# Nanobody mutations against a Macrostomum lignano deoxyguanosinetriphosphate triphosphohydrolase

The target was a deoxyguanosinetriphosphate triphosphohydrolase from Macrostomum lignano, possibly a single domain of the protein. The site comprised helical surfaces and an intervening loop, with both hydrophobic and charged side chains.

Target sequence: MQDYNRLSKEALSSTRLELVLDLCNRVKPSDLFRSPNLEQQVILSLIQQLGRNLLERTKLKCDYLQESFDYLRPEESVVRETGKRVLQHLVKRIDELNCDPTDQFAYRTVRRVRMLATGFINEHLV

Starting nanobody (VHH): DVQLVESGGGLVQPGGSLRLSCAASESIIKSFLLAWYRQGPGEQRELVAVIISNGVSVYADSVKGRFTISRDNAKNMVYLLMSNLRPEDTAVYYCNRLFGGPWGQGTQVTVSS

Structure prediction before any mutation:
Amino acid sequence: MQDYNRLSKEALSSTRLELVLDLCNRVKPSDLFRSPNLEQQVILSLIQQLGRNLLERTKLKCDYLQESFDYLRPEESVVRETGKRVLQHLVKRIDELNCDPTDQFAYRTVRRVRMLATGFINEHLV
Amino acid sequence: DVQLVESGGGLVQPGGSLRLSCAASESIIKSFLLAWYRQGPGEQRELVAVIISNGVSVYADSVKGRFTISRDNAKNMVYLLMSNLRPEDTAVYYCNRLFGGPWGQGTQVTVSS
């Protein structure tokens, strides 16, 4: 009975993104994602938040994004029902980026995230 | 079932302090990421503080240095200590998991001279 649509709207707040990034800057991805009580909806919400403005704080966001895909469980309904949309939206945002072609780090980093997200969709969510 | 009961709100003068409490179900309290939100009149609910299980906390700029989030997993409680309150802190305050729902009734904090 969760209102996932309302949660998604709240997740788009710029204040929320800044708090999420501050948290990510203080906690290693492995420490966050290995938590036994971390819910799949929280992982999906983090992916939505961290996928915003990927050319700002790119390494931090992409380190977290890359790790997060390993912890999605496609047998859970929220991942099958919501996760496909979340990951497809992330791929679309990456495709719409205007990467400076001379900034090879940002270009390679976001394209690796794109590859992993697409792979997850194709392997688990078709 | 998920239950959230916020309490401790009230009317306070500017510069005052309040301690909000949240009694939460075991499933919420065991969440890695717990948070306080607030919603002012006619505004969207906004995130004000987050705490993880190891005690690391982060705060919205508007409340940094004045608010402290804490958790007591043994008592199934989350707290928000608010100091140096200002009229713009007037809101209904809610606790939850980060990105969670459903929501409790909240607790009203009113700061006015």

Structures and effects on binding were computed, not measured, and are at best informed estimates. Each design was made from, and compared with, the best one so far, termed the template. Mutations always refer to the nanobody, which is numbered sequentially rather than by an antibody scheme.

## 1. K30R

Lys30 in CDR1 formed a backbone hydrogen bond to target Asn37. K30R was predicted to be roughly binding-neutral and was not retained. Arg30 only grazed Asn37, suggesting that the hydrogen bond was dispensable and that another long, basic side chain could serve here.

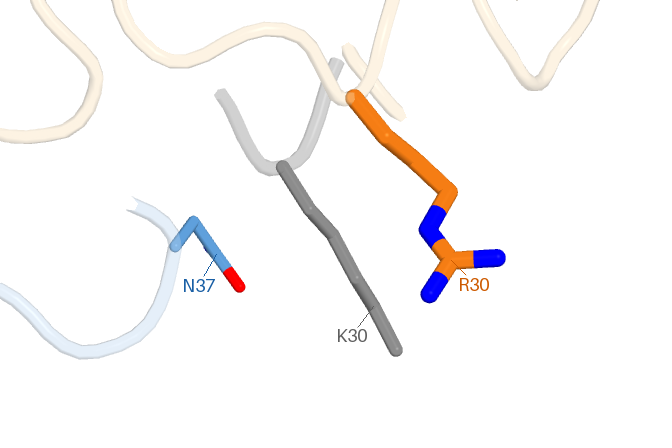
K30R beside target Asn37, with the old side chain gray, the new one orange and target residues blue. Here and below, any dashes link polar atoms that lie close in one sampled model; only those that persist from model to model count as bonds in the text.

## 2. F99L

Phe99 in CDR3 lay against target Arg16, Val20, Val42, Ser45, Leu46 and Gln49. The F99L variant was predicted to bind far less strongly than the template. No reliable pose emerged. Leucine is hydrophobic but lacks the broad, flat ring that probably filled this patch between helices.

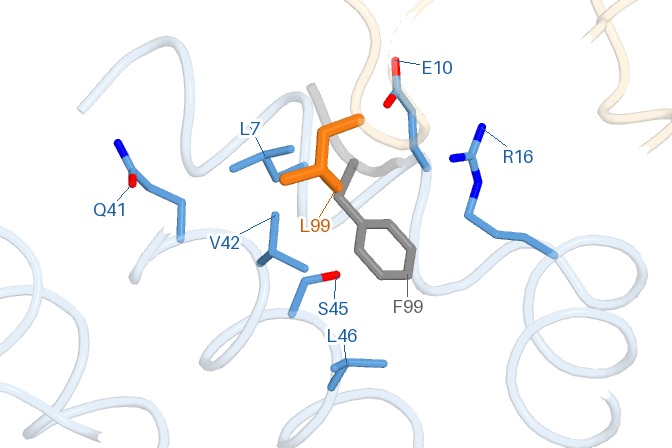
F99L with target residues including Arg16, Val42, Ser45 and Leu46.

## 3. S57Y and R97E

Ser57 in CDR2 made a backbone hydrogen bond to target Arg26, and Arg97 in CDR3 formed a salt bridge with target Glu39. Taken together, S57Y and R97E appeared in the model to disfavor binding strongly. The nanobody could not be placed with confidence. Repulsion between Glu97 and target Glu39 was a plausible cause, but the bulky tyrosine may also have contributed.

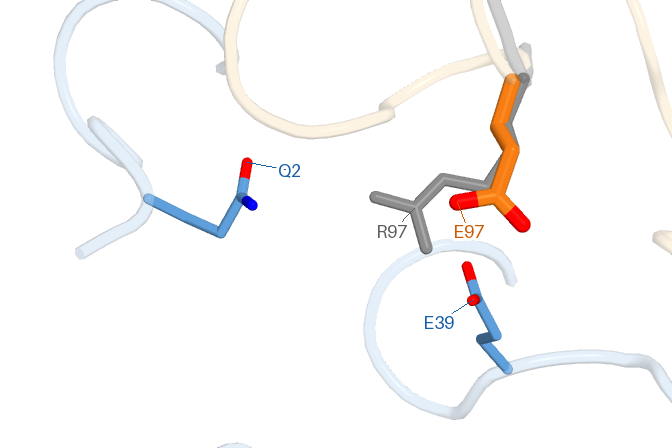
R97E laid onto the template's pose, with target Gln2 and Glu39.

## 4. I52T

Ile52 in CDR2 rested on target Leu23 and Val27. Carrying I52T, the nanobody was predicted to bind better, and this design became the template. The smaller, more polar Thr52 scarcely reached either residue, and nanobody Phe99 lost contact with target Gln49. The contacts did not explain the gain.

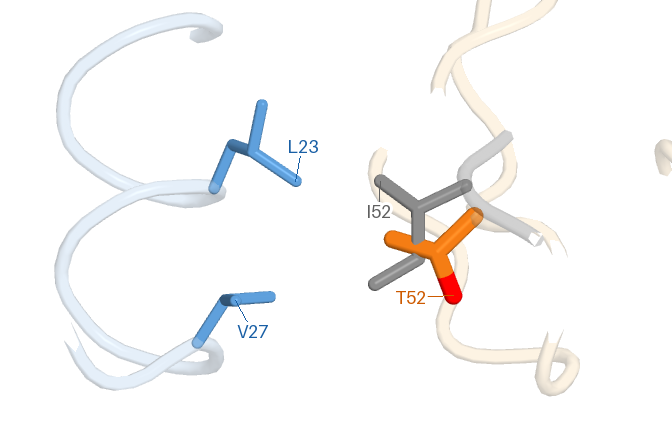
I52T with target Leu23 and Val27.

## 5. K30T

Lys30 still offered its backbone hydrogen bond to target Asn37. With K30T, predicted binding was much looser, and the pose was uncertain. Because arginine had been tolerated without that bond, the loss may have reflected a need for length or positive charge, or the effect of a β-branched residue on the loop.

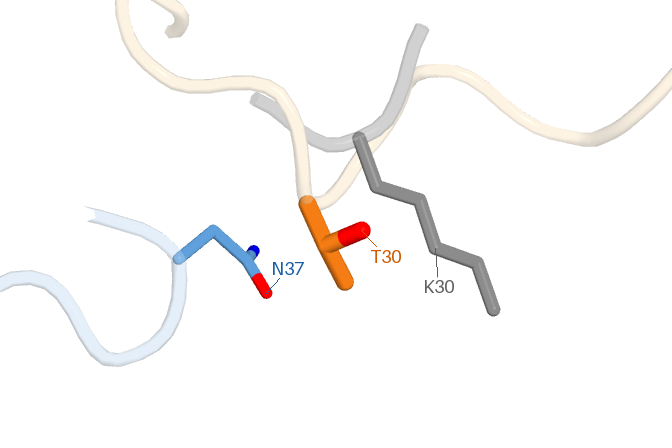
K30T laid onto the template's pose, near target Asn37.

## 6. R97K

Arg97 was paired with target Glu39 in a salt bridge. R97K was computed to be about neutral for binding, and the template kept arginine. Lys97 preserved the bridge, while nanobody Phe99 regained target Gln49. The positive charge seemed to matter more than the group that carried it.

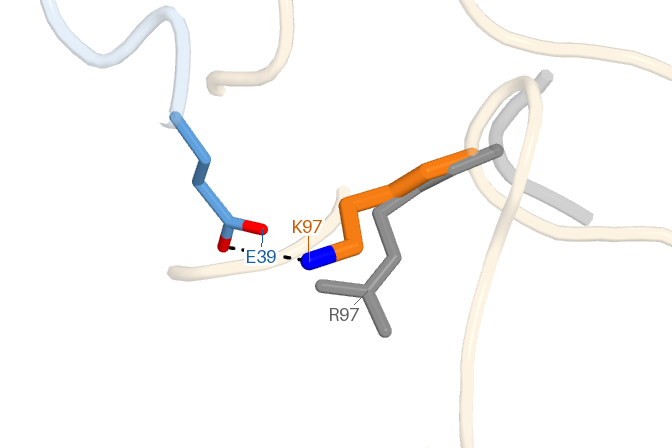
R97K with target Glu39.

## 7. V58S

Val58 in CDR2 sat against Leu19, Asp22 and Leu23 on a target helix. The V58S variant was expected to bind far more weakly than the template. No dependable pose was obtained. A small hydroxyl side chain probably could not replace valine's nonpolar contact with the leucines.

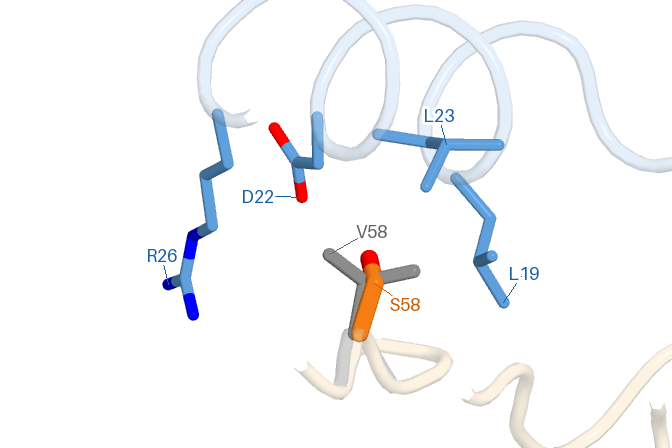
V58S laid onto the template's pose, with target Leu19, Asp22, Leu23 and Arg26.

## 8. F32P

Phe32 in CDR1 contacted target Leu32 and Ser35. On its own, F32P appeared to favor binding in the prediction, and it joined I52T in the template. Pro32 nestled against Ser35, Asn37 and Leu38 of the target loop. Nanobody Leu33 took over the contact with target Leu32, and Phe99 again reached target Gln49. Proline's compact ring and restricted backbone may have held CDR1 in a shape complementary to that loop.

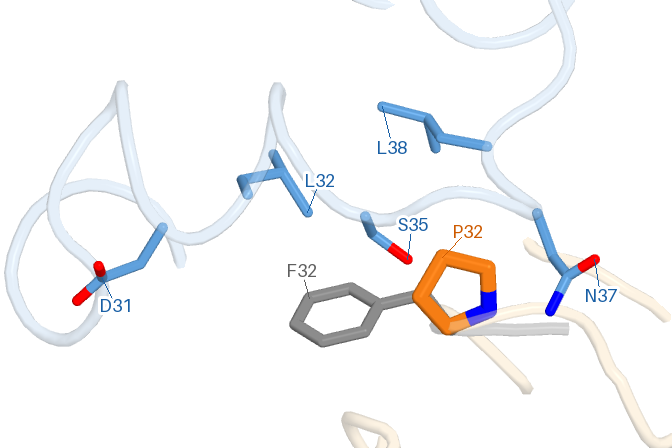
F32P with target residues including Leu32, Ser35, Asn37 and Leu38.

## 9. P32V

Pro32 now lay against target Ser35, Asn37 and Leu38. Carrying P32V, the nanobody was predicted to bind worse than the template, so proline stayed. Val32 kept Ser35 and Leu38 but lost Asn37. As valine is similar in size, proline's advantage probably involved its ring shape or backbone constraint.

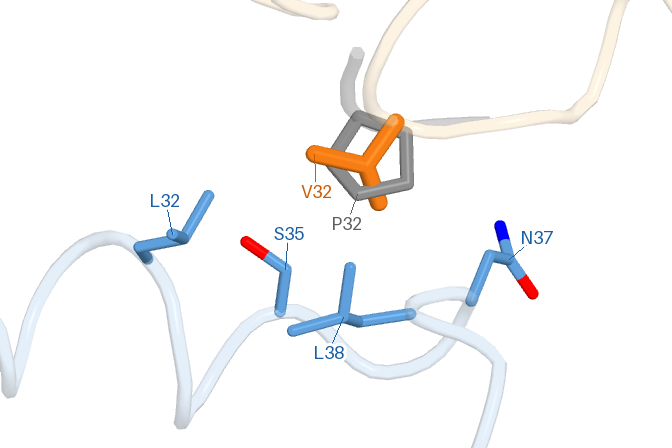
P32V with target Leu32, Ser35, Asn37 and Leu38.

## 10. V58Y

Val58 covered target Leu19, Asp22 and Leu23. With V58Y, modelled binding was much looser, and the complex had no well-defined arrangement. Tyrosine was probably too large for the space against the helix. Together with the serine result, this suggested a need for a compact, nonpolar side chain.

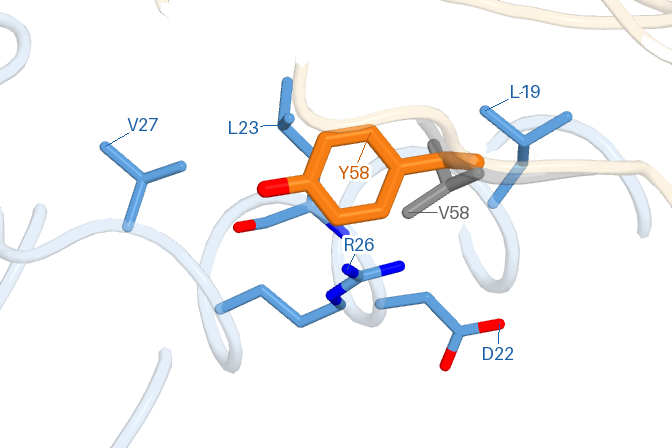
V58Y laid onto the template's pose, with target Leu19, Asp22, Leu23, Arg26 and Val27.

## 11. R97H and F99W

Arg97 bridged to target Glu39, while Phe99 contacted target Ser45, Leu46 and Gln49. R97H with F99W was a large predicted loss for binding.

The pose shifted. His97 met target Pro36 in place of the salt bridge. Trp99 moved onto target Val20, Leu32, Ser35, Asn37, Leu38 and Val42, and hydrogen-bonded to the Leu32 backbone. Nanobody Val50 gained target Leu23, and Gly100 made a backbone hydrogen bond to target Asn37. However, nanobody Pro32 lost target Ser35 and Leu38, and Leu33 lost target Leu32. The new contacts apparently did not compensate for the disrupted charge pair and CDR1 packing, although the two mutations could not be judged separately.

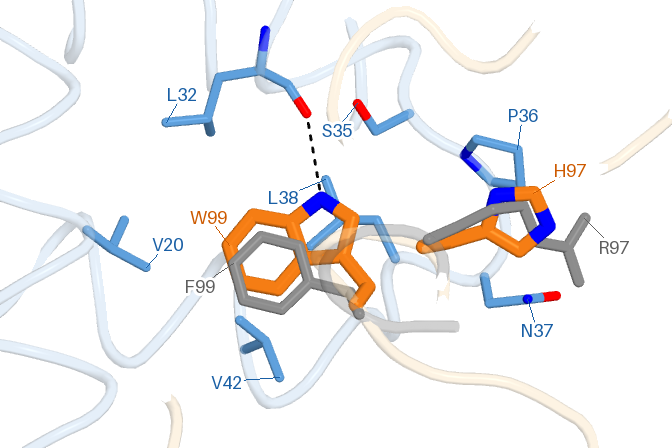
F99W and R97H, with the old nanobody laid onto the new pose, among target residues including Val20, Leu32, Pro36 and Val42.

## 12. S57G

Ser57 was hydrogen-bonded through its backbone to target Arg26. The S57G variant was predicted to bind much less strongly than the template. Gly57 retained only marginal contact with Arg26. Glycine has the same backbone bonding groups, so its greater flexibility may have let this stretch of CDR2 slip out of position.

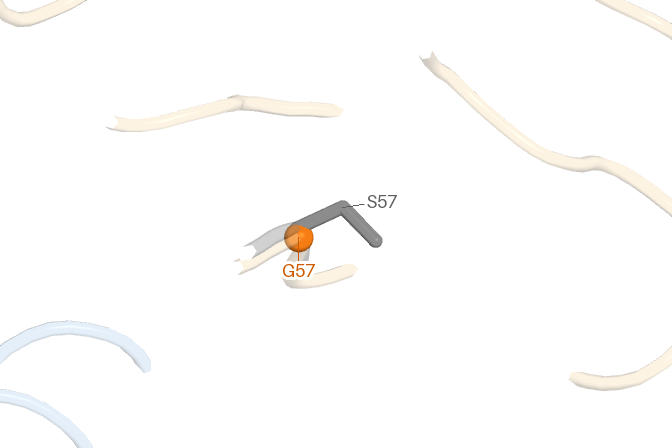
S57G, with no target residue close enough to be drawn.

## 13. P32N and V50W

Pro32 fitted against target Ser35, Asn37 and Leu38, and Val50 in CDR2 touched target Leu19. In combination, P32N and V50W appeared to weaken computed binding greatly. No trustworthy pose resulted. Asparagine may have relaxed CDR1, tryptophan may have crowded the target helix, or both.

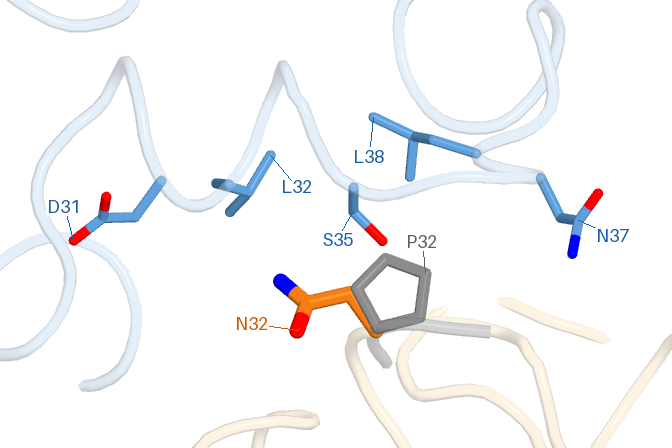
P32N with target Asp31, Leu32, Ser35, Asn37 and Leu38.

## 14. V58I and F99S

Val58 adjoined target Leu19, Asp22 and Leu23, and Phe99 adjoined target Ser45, Leu46 and Gln49. Carrying V58I and F99S, the nanobody was predicted to bind far worse than the template. Its placement was unresolved. Given the F99L result, removing the aromatic ring could have been sufficient, so the effect of isoleucine at position 58 remained unknown.

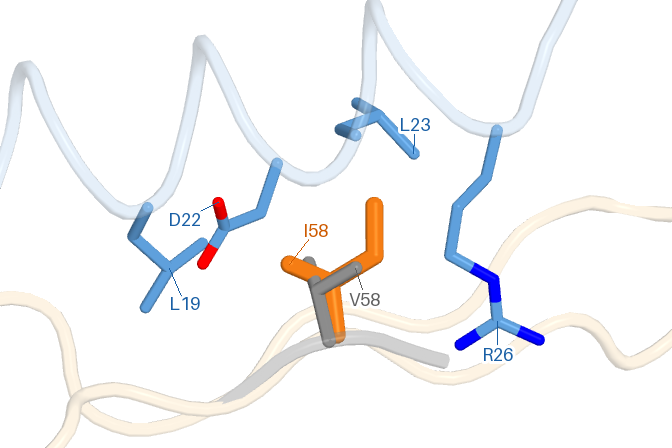
V58I laid onto the template's pose, with target Leu19, Asp22, Leu23 and Arg26.

## 15. L98I

Leu98 in CDR3 only brushed target Leu23 and Val42. With L98I, predicted binding was far looser, and no convincing pose was found. Such light contacts did not account for the loss. Moving the branch closer to the backbone may have disturbed the neighboring Arg97 and Phe99.

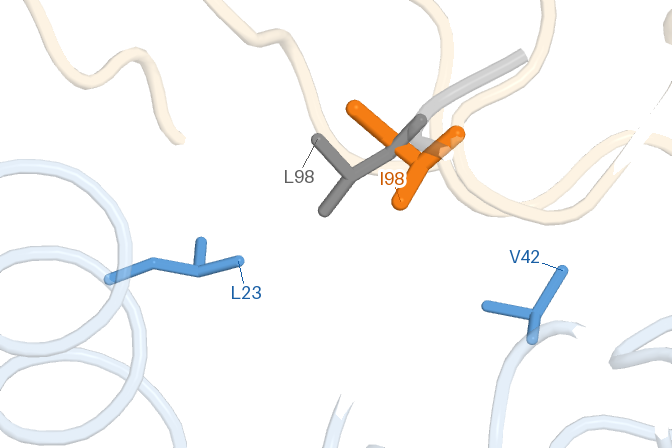
L98I laid onto the template's pose, with target Leu23 and Val42.

## 16. V56I and G100L

Val56 in CDR2 leaned on target Arg26 and Val27, whereas Gly100 in CDR3 had no consistent target contact. V56I with G100L was a predicted gain for binding, and both entered the template. Ile56 kept valine's partners, while Leu100 reached target Glu39, Gln41 and Val42. The added surface at position 100 offered a plausible explanation, but neither mutation was tested alone.

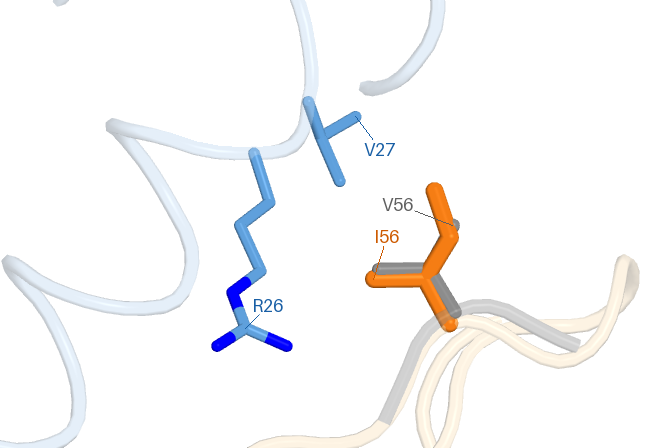
V56I with target Arg26 and Val27.

## 17. S31R

Ser31 in CDR1 formed a hydrogen bond with target Glu39. The S31R variant was expected to bind far less strongly than the template. The model settled on no clear pose. Although arginine's charge complements glutamate, it was probably too long to replace serine's close hydrogen bond, particularly with nanobody Arg97 already engaging Glu39.

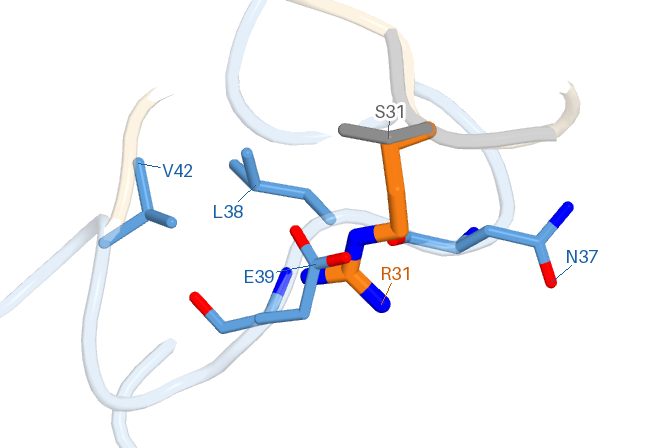
S31R laid onto the template's pose, with target Asn37, Leu38, Glu39 and Val42.

## 18. P32H and Y59I

Pro32 contacted target Ser35, Asn37 and Leu38, while Tyr59 in CDR2 skimmed target Leu19 and Asp22. Taken together, P32H and Y59I appeared to disfavor binding in the model, and neither was kept. His32 retained Ser35 and formed a backbone-to-backbone hydrogen bond with Asn37, but lost Leu38. Ile59 remained at the fringe of Leu19. Nanobody Lys30 gained a backbone hydrogen bond to target Asn37, and Leu33 reached target Leu38. The loss was consistent with a preference for proline, although Y59I may have shared responsibility.

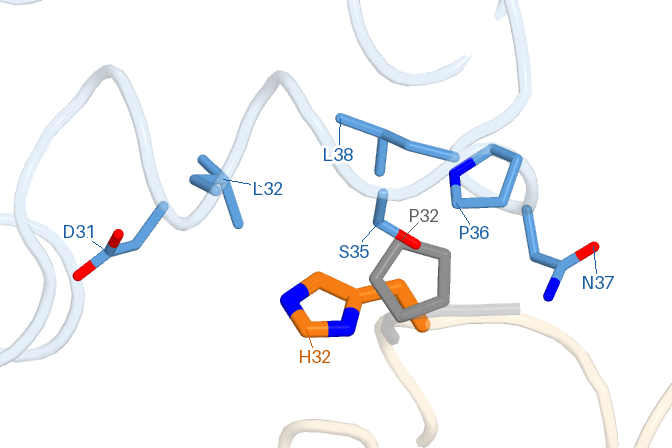
P32H with target residues including Ser35, Pro36, Asn37 and Leu38.

## The final design and the target's preferences

The best design was design 16, which carried F32P, I52T, V56I and G100L. It was predicted to bind far better than the starting nanobody, with a confidently modelled interface.

Final sequence: DVQLVESGGGLVQPGGSLRLSCAASESIIKSPLLAWYRQGPGEQRELVAVITSNGISVYADSVKGRFTISRDNAKNMVYLLMSNLRPEDTAVYYCNRLFLGPWGQGTQVTVSS

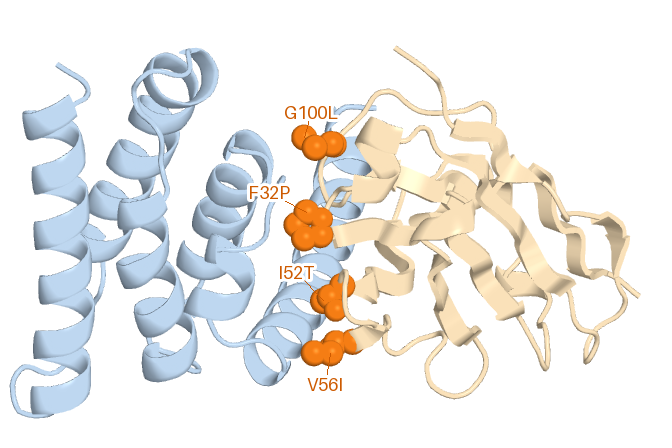
The final complex, with the target pale blue, the nanobody pale orange and side chains that differ from the start as orange spheres.

The predictions favored a closely fitted hydrophobic interface. In CDR3, this meant phenylalanine at position 99, against target Arg16, Val20, Val42, Ser45 and Leu46, with leucine at 98. In CDR2, it meant a compact valine at 58, against target Leu19, Asp22 and Leu23, and threonine over isoleucine at 52. In CDR1, proline at 32 best suited the target loop. Nanobody Leu33, Leu47 and Val50 added nonpolar contacts, and Ile56 and Leu100 were favored as a pair.

The favored polar arrangement placed a basic residue at 97 and serine at 31 against target Glu39, with the Ser57 backbone bonded to target Arg26. Framework Lys64 also paired with target Asp22, though it was never varied. Position 30 accepted lysine or arginine.

The predictions argued against leucine at 99, serine or tyrosine at 58, glycine at 57, arginine at 31, valine at 32, threonine at 30 and isoleucine at 98. Removing the positive charge at 97 also looked unfavorable, but was tested only alongside other mutations.